Researcher: The target is the biotin carboxyl carrier protein of acetyl-CoA carboxylase from Actinomycetes: MSHQVTSPLPGVFYRKPGPDKDPYVQEGDHVEAGQTIGVVEIMKQFSEVKTEVSGNLVKFEVSDSGTVNPGDVIAVIEEKQ

The starting design is an 88-residue minibinder: SERMLRLRIRQLLAEVFAKYPAPRDIQRQVFKIFISFGHEVQALSDPGEKRADEARFRDFLAKFFGGYYGMSEAEVDELHRRTVEIVN

Structure prediction before any mutation:
């Protein structure tokens, strides 16, 4: 089943914990419920974006460094059956 | 003082979230954003930089409370004004 991970806050979405770091995850990776897949920055506060489900991260819907609004879909997770 | 900033912001947000409920973890993050705004404004000495920071904060309020929670533009403006008064 397809699950959408949404942003709780407006801001800028980053796939990496820092500019010289590897991304938290890649498209195609398996992710576990509670796993961080990126961060949203707003007013110098960083909020982790976590998946609520385990599965395969099929696609990011927001580019790295892309702007998000609350409720925007960040990523699609395909749950294992 | 740091204590007075945090107290006043907590009182303001308690009022806001009573009318526009949000999950507790989101309320905590919003509180941190308001405090961060307060620290940034209080650390700046240039009026132009303060105005720019206040405008960025207004944009956040509009997106989060206005767009997502349906707060009217008038309420967003008032929340912005009250917050700016607290942090200055």
């Amino acid at each position: 089943m397809s699950h959408q991970v949404t942003s709780p806050l407006p801001g800028v979405f980053y796939r990496k914990p820092g500019p010289d770091k590897d991304p938290y995850v890649q498209e195609g990776d398996h992710v576990e419920a509670g796993q961080t897949i990126g961060v949203v920055e707003i007013m110098k506060q960083f909020s982790e974006v976590k998946t609520e489900v385990s599965g395969n991260l099929v696609k990011f819907e927001v580019s790295d460094s892309g702007t998000v609004n609350p409720g925007d879909v960040i990523a699609v997770i395909e749950e294992k059956q | 003082s740091e204590r007075m900033l945090r107290l006043r912001i907590r009182q303001l947000l308690a009022e806001v979230f009573a009318k526009y409920p949000a999950p507790r973890d989101i309320q905590r993050q919003v509180f941190k954003i308001f405090i961060s705004f307060g620290h940034e404004v209080q650390a700046l000495s240039d009026p132009g930089e303060k105005r720019a920071d206040e405008a960025r904060f207004r944009d956040f309020l509009a997106k989060f409370f206005g767009g997502y929670y349906g707060m009217s533009e008038a309420e967003v403006d008032e929340l912005h004004r009250r917050t700016v008064e607290i942090v200055n």

Where do they meet?

Modeller: Binder helices 2 and 3 cover target loop residues P8, L9, P10, M43, K44, N69 and P70, and strand residues I42, Q45 and S47. Every structure, and every gain, loss or tie in binding, is a computational estimate, not a measurement.

Researcher: Binder S36 hydrogen-bonds to the target's M43 backbone and touches its Q45, while binder E54 has no steady contact. How would binding shift with S36->K and E54->K?

Modeller: It would likely weaken greatly, and no reliable bound arrangement emerges. Lysine may not fit in serine's place, though either change could be responsible. The start remains the incumbent, our best design so far.

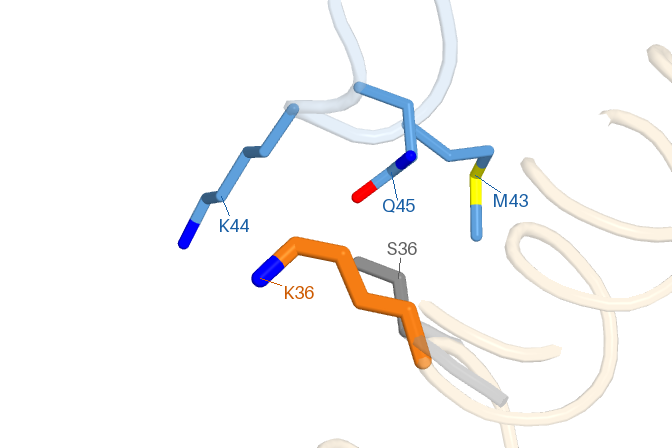
S36->K beside target M43, K44 and Q45, with the old side chain gray, the new one orange and target residues blue. These views use one predicted model apiece and draw its polar contacts as dashes; the text counts only contacts that most of the models share.

Researcher: Binder E40 rests against target K44. True or false: the E40->N design and the incumbent bind about equally?

Modeller: True, as predicted. Asparagine only grazes target M43, so the K44 contact seems dispensable in this design. E40 stays.

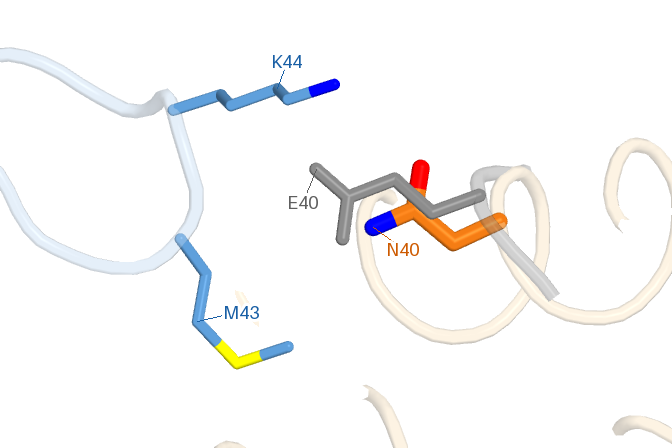
E40->N with target M43 and K44.

Researcher: Binder F57 lies against target M43. Does F57->Y make a stronger binder?

Modeller: No, it is predicted to be far weaker, with no dependable placement on the target. The added hydroxyl may be hard to accommodate in nonpolar surroundings.

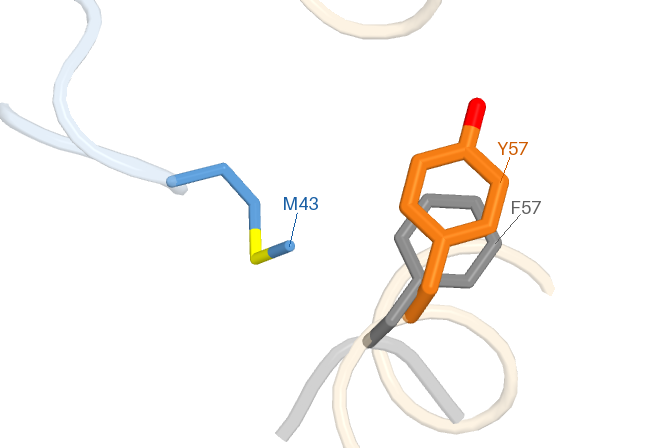
F57->Y with target M43.

Researcher: Binder D53 just brushes target M43. Is D53->V tolerated without loss of affinity?

Modeller: Yes, and predicted affinity even improves, making this the incumbent. Valine also just brushes M43, so contacts don't explain the gain. Removing a charge near that nonpolar side chain may help.

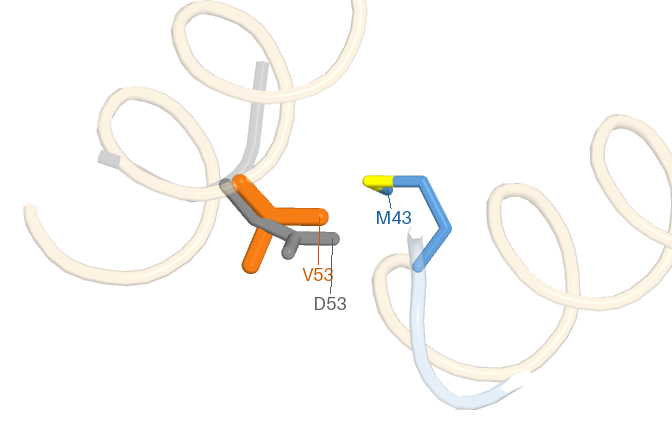
D53->V with target M43.

Researcher: Binder Q29 touches target L9 and hydrogen-bonds to target S47. How would binding shift with Q29->E?

Modeller: It would probably not shift, so Q29 stays. Glutamate leaves L9, and binder S36 loses target Q45, but glutamate sits against S47 and keeps the hydrogen bond, which may suffice.

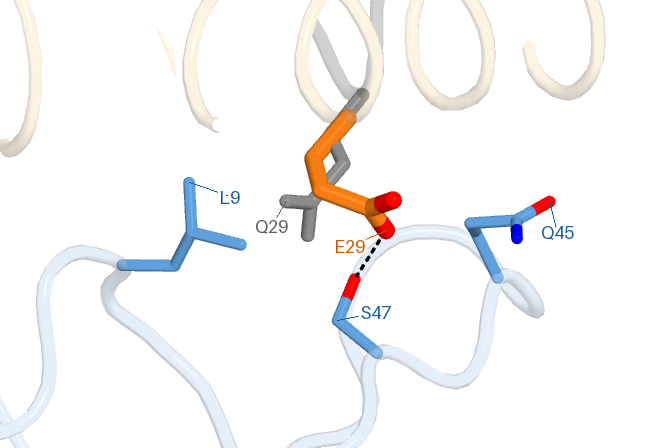
Q29->E with target L9, Q45 and S47.

Researcher: Binder F64 covers target L9 and P10. Suppose I claim that F64->Y leaves binding about equal.

Modeller: False; modelled binding is worse. Tyrosine covers the same residues, so contacts offer no explanation. Partly burying its hydroxyl could be costly.

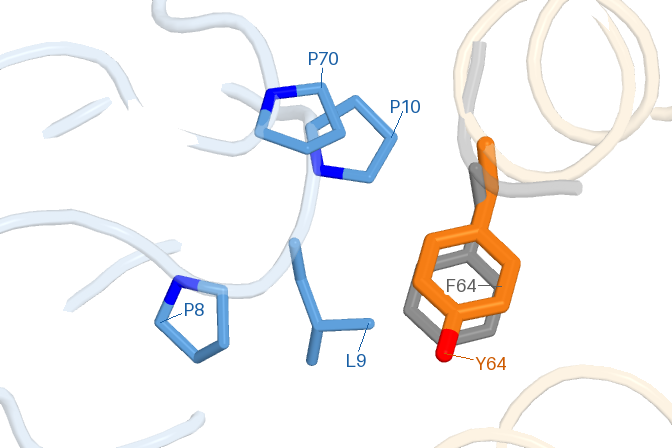
F64->Y with target P8, L9, P10 and P70.

Researcher: Binder N88, in the terminal loop, has no lasting target contact. Is the N88->Q design stronger than the incumbent?

Modeller: No, it is computed to be equivalent and is not kept. Glutamine also makes no steady contact, presumably being too distant to matter.

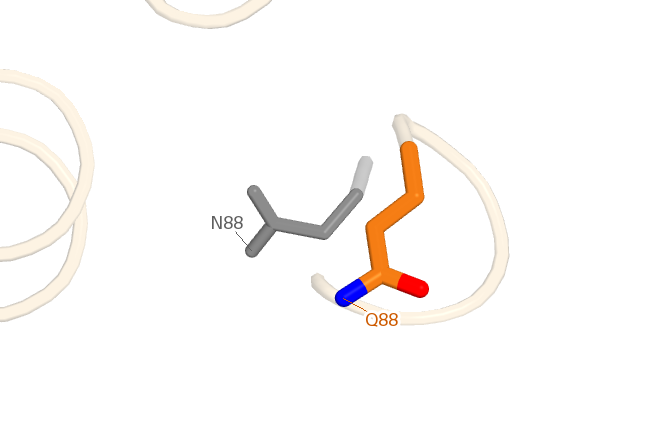
N88->Q, with no target residue near enough to draw.

Researcher: Binder K63 leans on target P10. Can it take K63->L without losing affinity?

Modeller: No, predicted affinity falls. Leucine still meets P10, so lysine's length or charge may supply something beyond that contact.

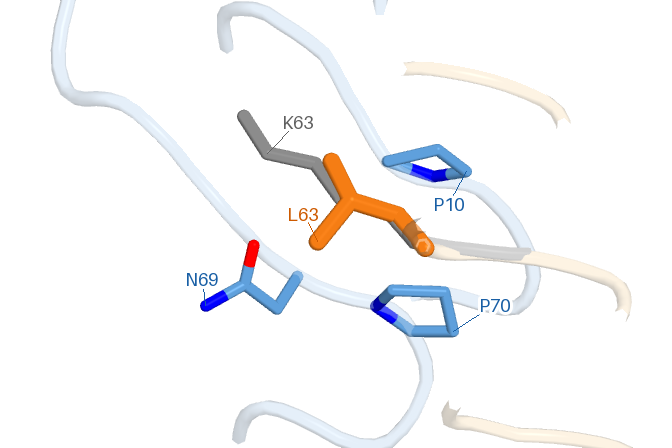
K63->L with target P10, N69 and P70.

Researcher: Binder A74, in helix 4, makes no consistent target contact. What would A74->D do to binding?

Modeller: The prediction is about the same, so alanine stays. Aspartate doesn't engage the target either, which probably explains the tie.

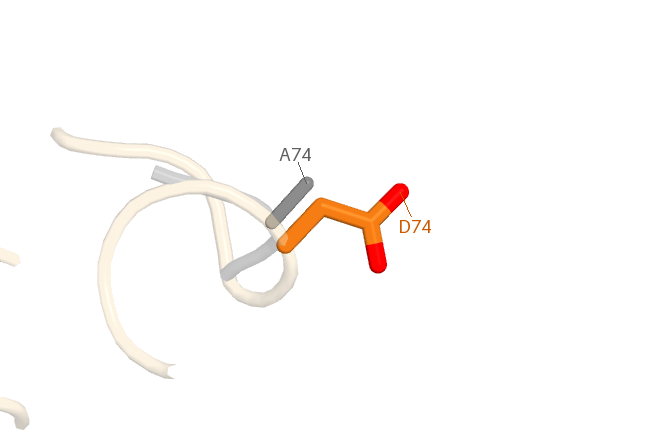
A74->D, with no target residue near enough to draw.

Researcher: Binder F37 presses on target M43, and binder Y68 on target P70. True or false: F37->A with Y68->A binds about as well as the incumbent?

Modeller: False; it is predicted to bind better and becomes the incumbent, retaining V53. A37 only skims M43, while A68 still meets P70. Less bulk may let the helices settle more comfortably, but neither change can be credited alone.

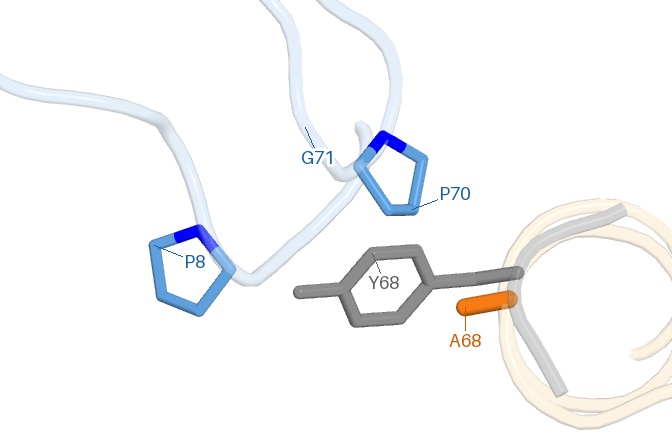
Y68->A with target P8, P70 and G71.

Researcher: Binder I26 touches target P8, and binder E40 now forms a salt bridge as it rests on target K44. Do I26->M and E40->Y make a stronger binder?

Modeller: No, a weaker one is expected. Methionine reaches target P8 and L9, and tyrosine target M43 and K44. Target M43 gains binder A37 but loses binder R56, and binder S36 loses target Q45. The missing salt bridge may contribute, although asparagine was tolerated here before that bridge appeared. Tyrosine's bulk or the methionine could also be responsible.

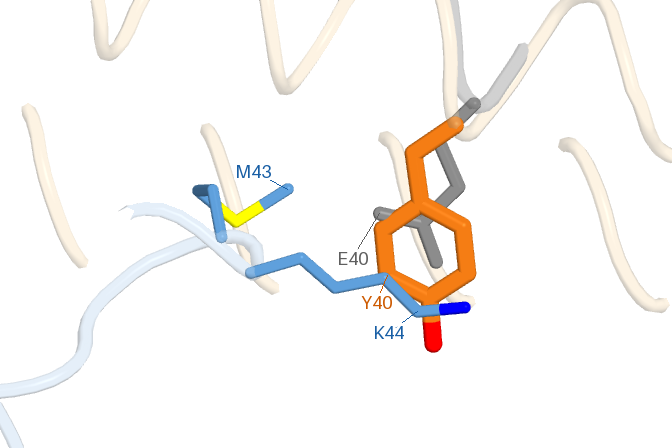
E40->Y with target M43 and K44.

Researcher: Binder F60 sits against target P10 and I42. Is F60->W tolerated?

Modeller: No, computed affinity drops sharply. Tryptophan keeps both contacts, adds target L9 and hydrogen-bonds to the P10 backbone. However, binder K32 loses target Q45 and binder I33 loses target L9, suggesting that the larger ring disturbs helix 2.

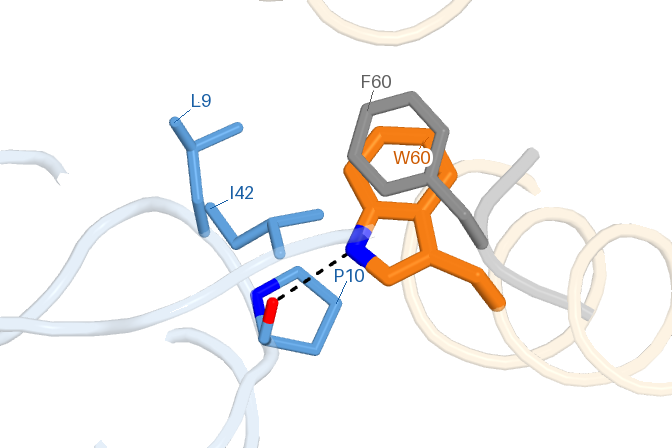
F60->W with target L9, P10 and I42.

Researcher: Binder Q29 touches target L9 and bonds to target S47, while binder R56 lies along target M43. How would binding respond to Q29->L and R56->F?

Modeller: It would likely weaken greatly. Leucine keeps only L9, and phenylalanine meets target I42 and M43. Binder A37 gains M43, but binder I33, S36 and E40 lose their packing against target L9, Q45 and K44, respectively. The lost hydrogen bond or a shifted fit could explain it.

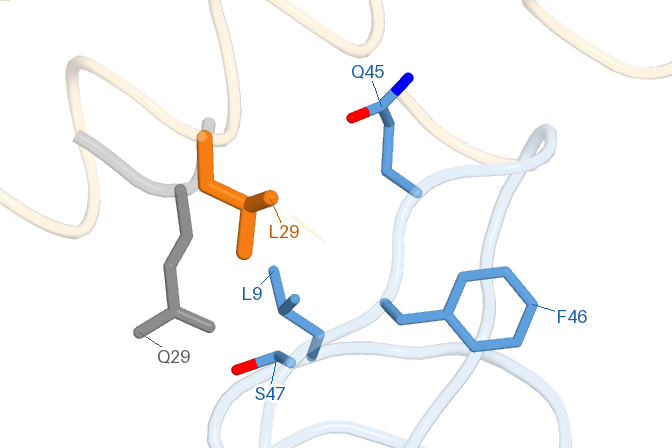
Q29->L with target L9, Q45, F46 and S47.

Researcher: Binder F57 now only grazes target M43, and binder K63 still meets target P10. Is it true that F57->V with K63->V roughly matches the incumbent?

Modeller: No, modelled binding is far worse. Both contacts persist, leaving the drop unexplained. Valine suits helices poorly, though it helped at binder position 53, and the F57 ring may support the binder's own fold.

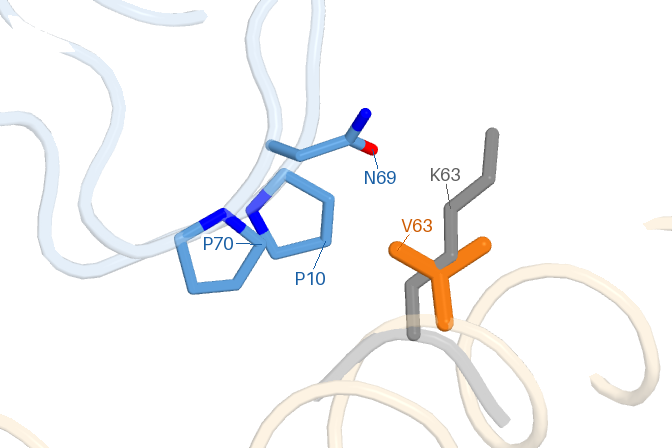
K63->V with target P10, N69 and P70.

Researcher: Does K63->G alone, removing that side chain from target P10, give a stronger binder?

Modeller: No, the prediction is weaker. Glycine makes only glancing contact with target P10 and P70, and may also loosen helix 3.

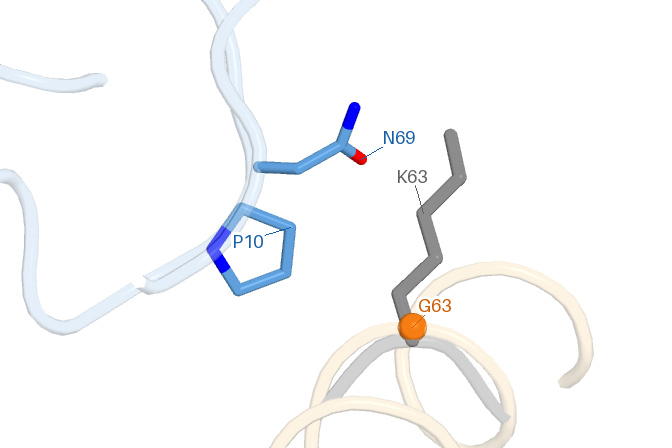
K63->G with target P10 and N69.

Researcher: Binder Q29 engages target L9 and S47, and binder F64 target L9 and P10. Does affinity survive Q29->N with F64->I?

Modeller: No, a loss is predicted. Asparagine keeps L9 without the S47 bond, and isoleucine keeps only P10. Binder A68 loses target P70, while binder A37 gains target M43. Either replacement may be too short.

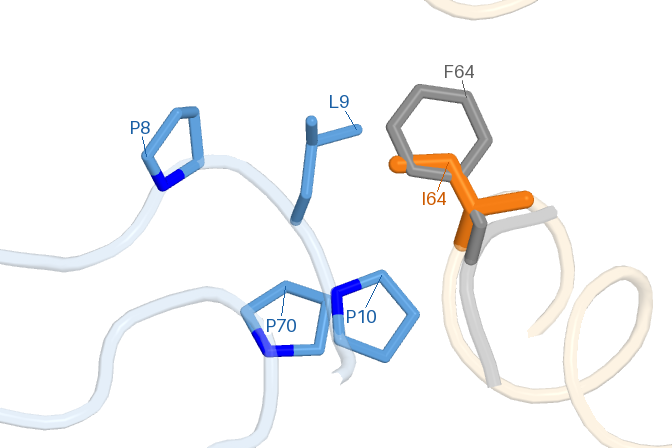
F64->I with target P8, L9, P10 and P70.

Researcher: Binder S36 still bonds to the target's M43 backbone and touches its Q45. How would S36->Y shift binding?

Modeller: It would likely weaken. Tyrosine spreads over target M43, K44 and Q45 without that hydrogen bond, while binder K32 loses target Q45 and binder I33 loses target L9. A small hydrogen-bonding residue appears to fit better.

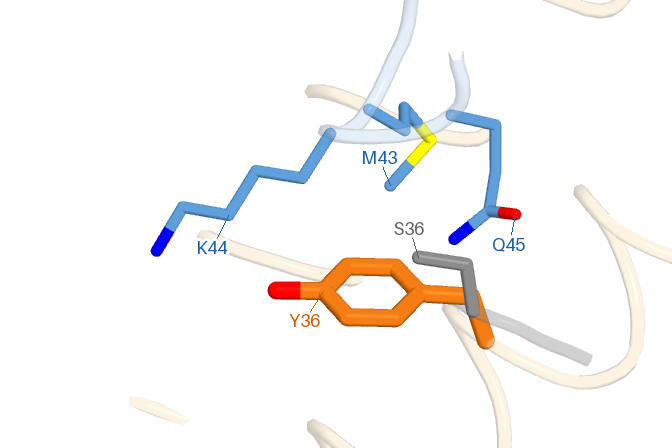
S36->Y with target M43, K44 and Q45.

Researcher: Which design ranks best overall?

Modeller: The one carrying D53->V, F37->A and Y68->A, which has a confidently modelled interface and is predicted to bind far better than the start: SERMLRLRIRQLLAEVFAKYPAPRDIQRQVFKIFISAGHEVQALSDPGEKRAVEARFRDFLAKFFGGAYGMSEAEVDELHRRTVEIVN

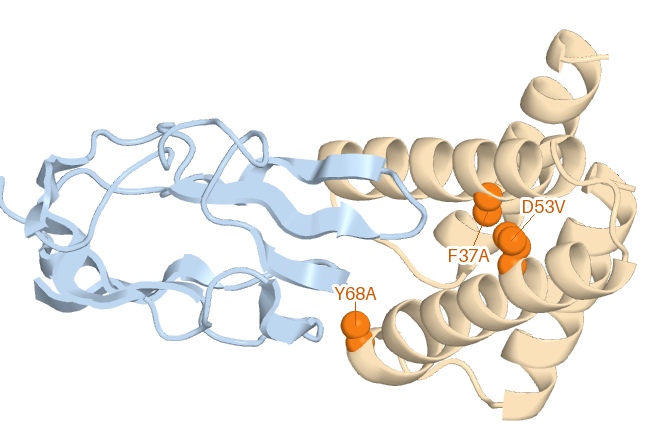
The final complex, with the target pale blue, the binder pale orange and the side chains from D53->V, F37->A and Y68->A as orange spheres.

Researcher: What does this target want from a binder?

Modeller: The predictions favor nonpolar cover for target P8, L9, P10, I42 and M43, supplied by binder I26, I33, F60 and F64. Polar partners surround it: glutamine or glutamate at 29 for target S47, serine at 36 for the target's M43 backbone, and, less certainly, E40 for target K44. Binder K32 and R56 flank target Q45 and M43.

Elsewhere on the binder, they favor lysine at 63, phenylalanine at 57, valine over aspartate at 53, and alanines at 37 and 68 as a pair. They disfavor bulk at 36, tryptophan at 60 and ring hydroxyls at 57 or 64. Extra contacts from a larger side chain seem a poor trade when neighbouring residues lose theirs.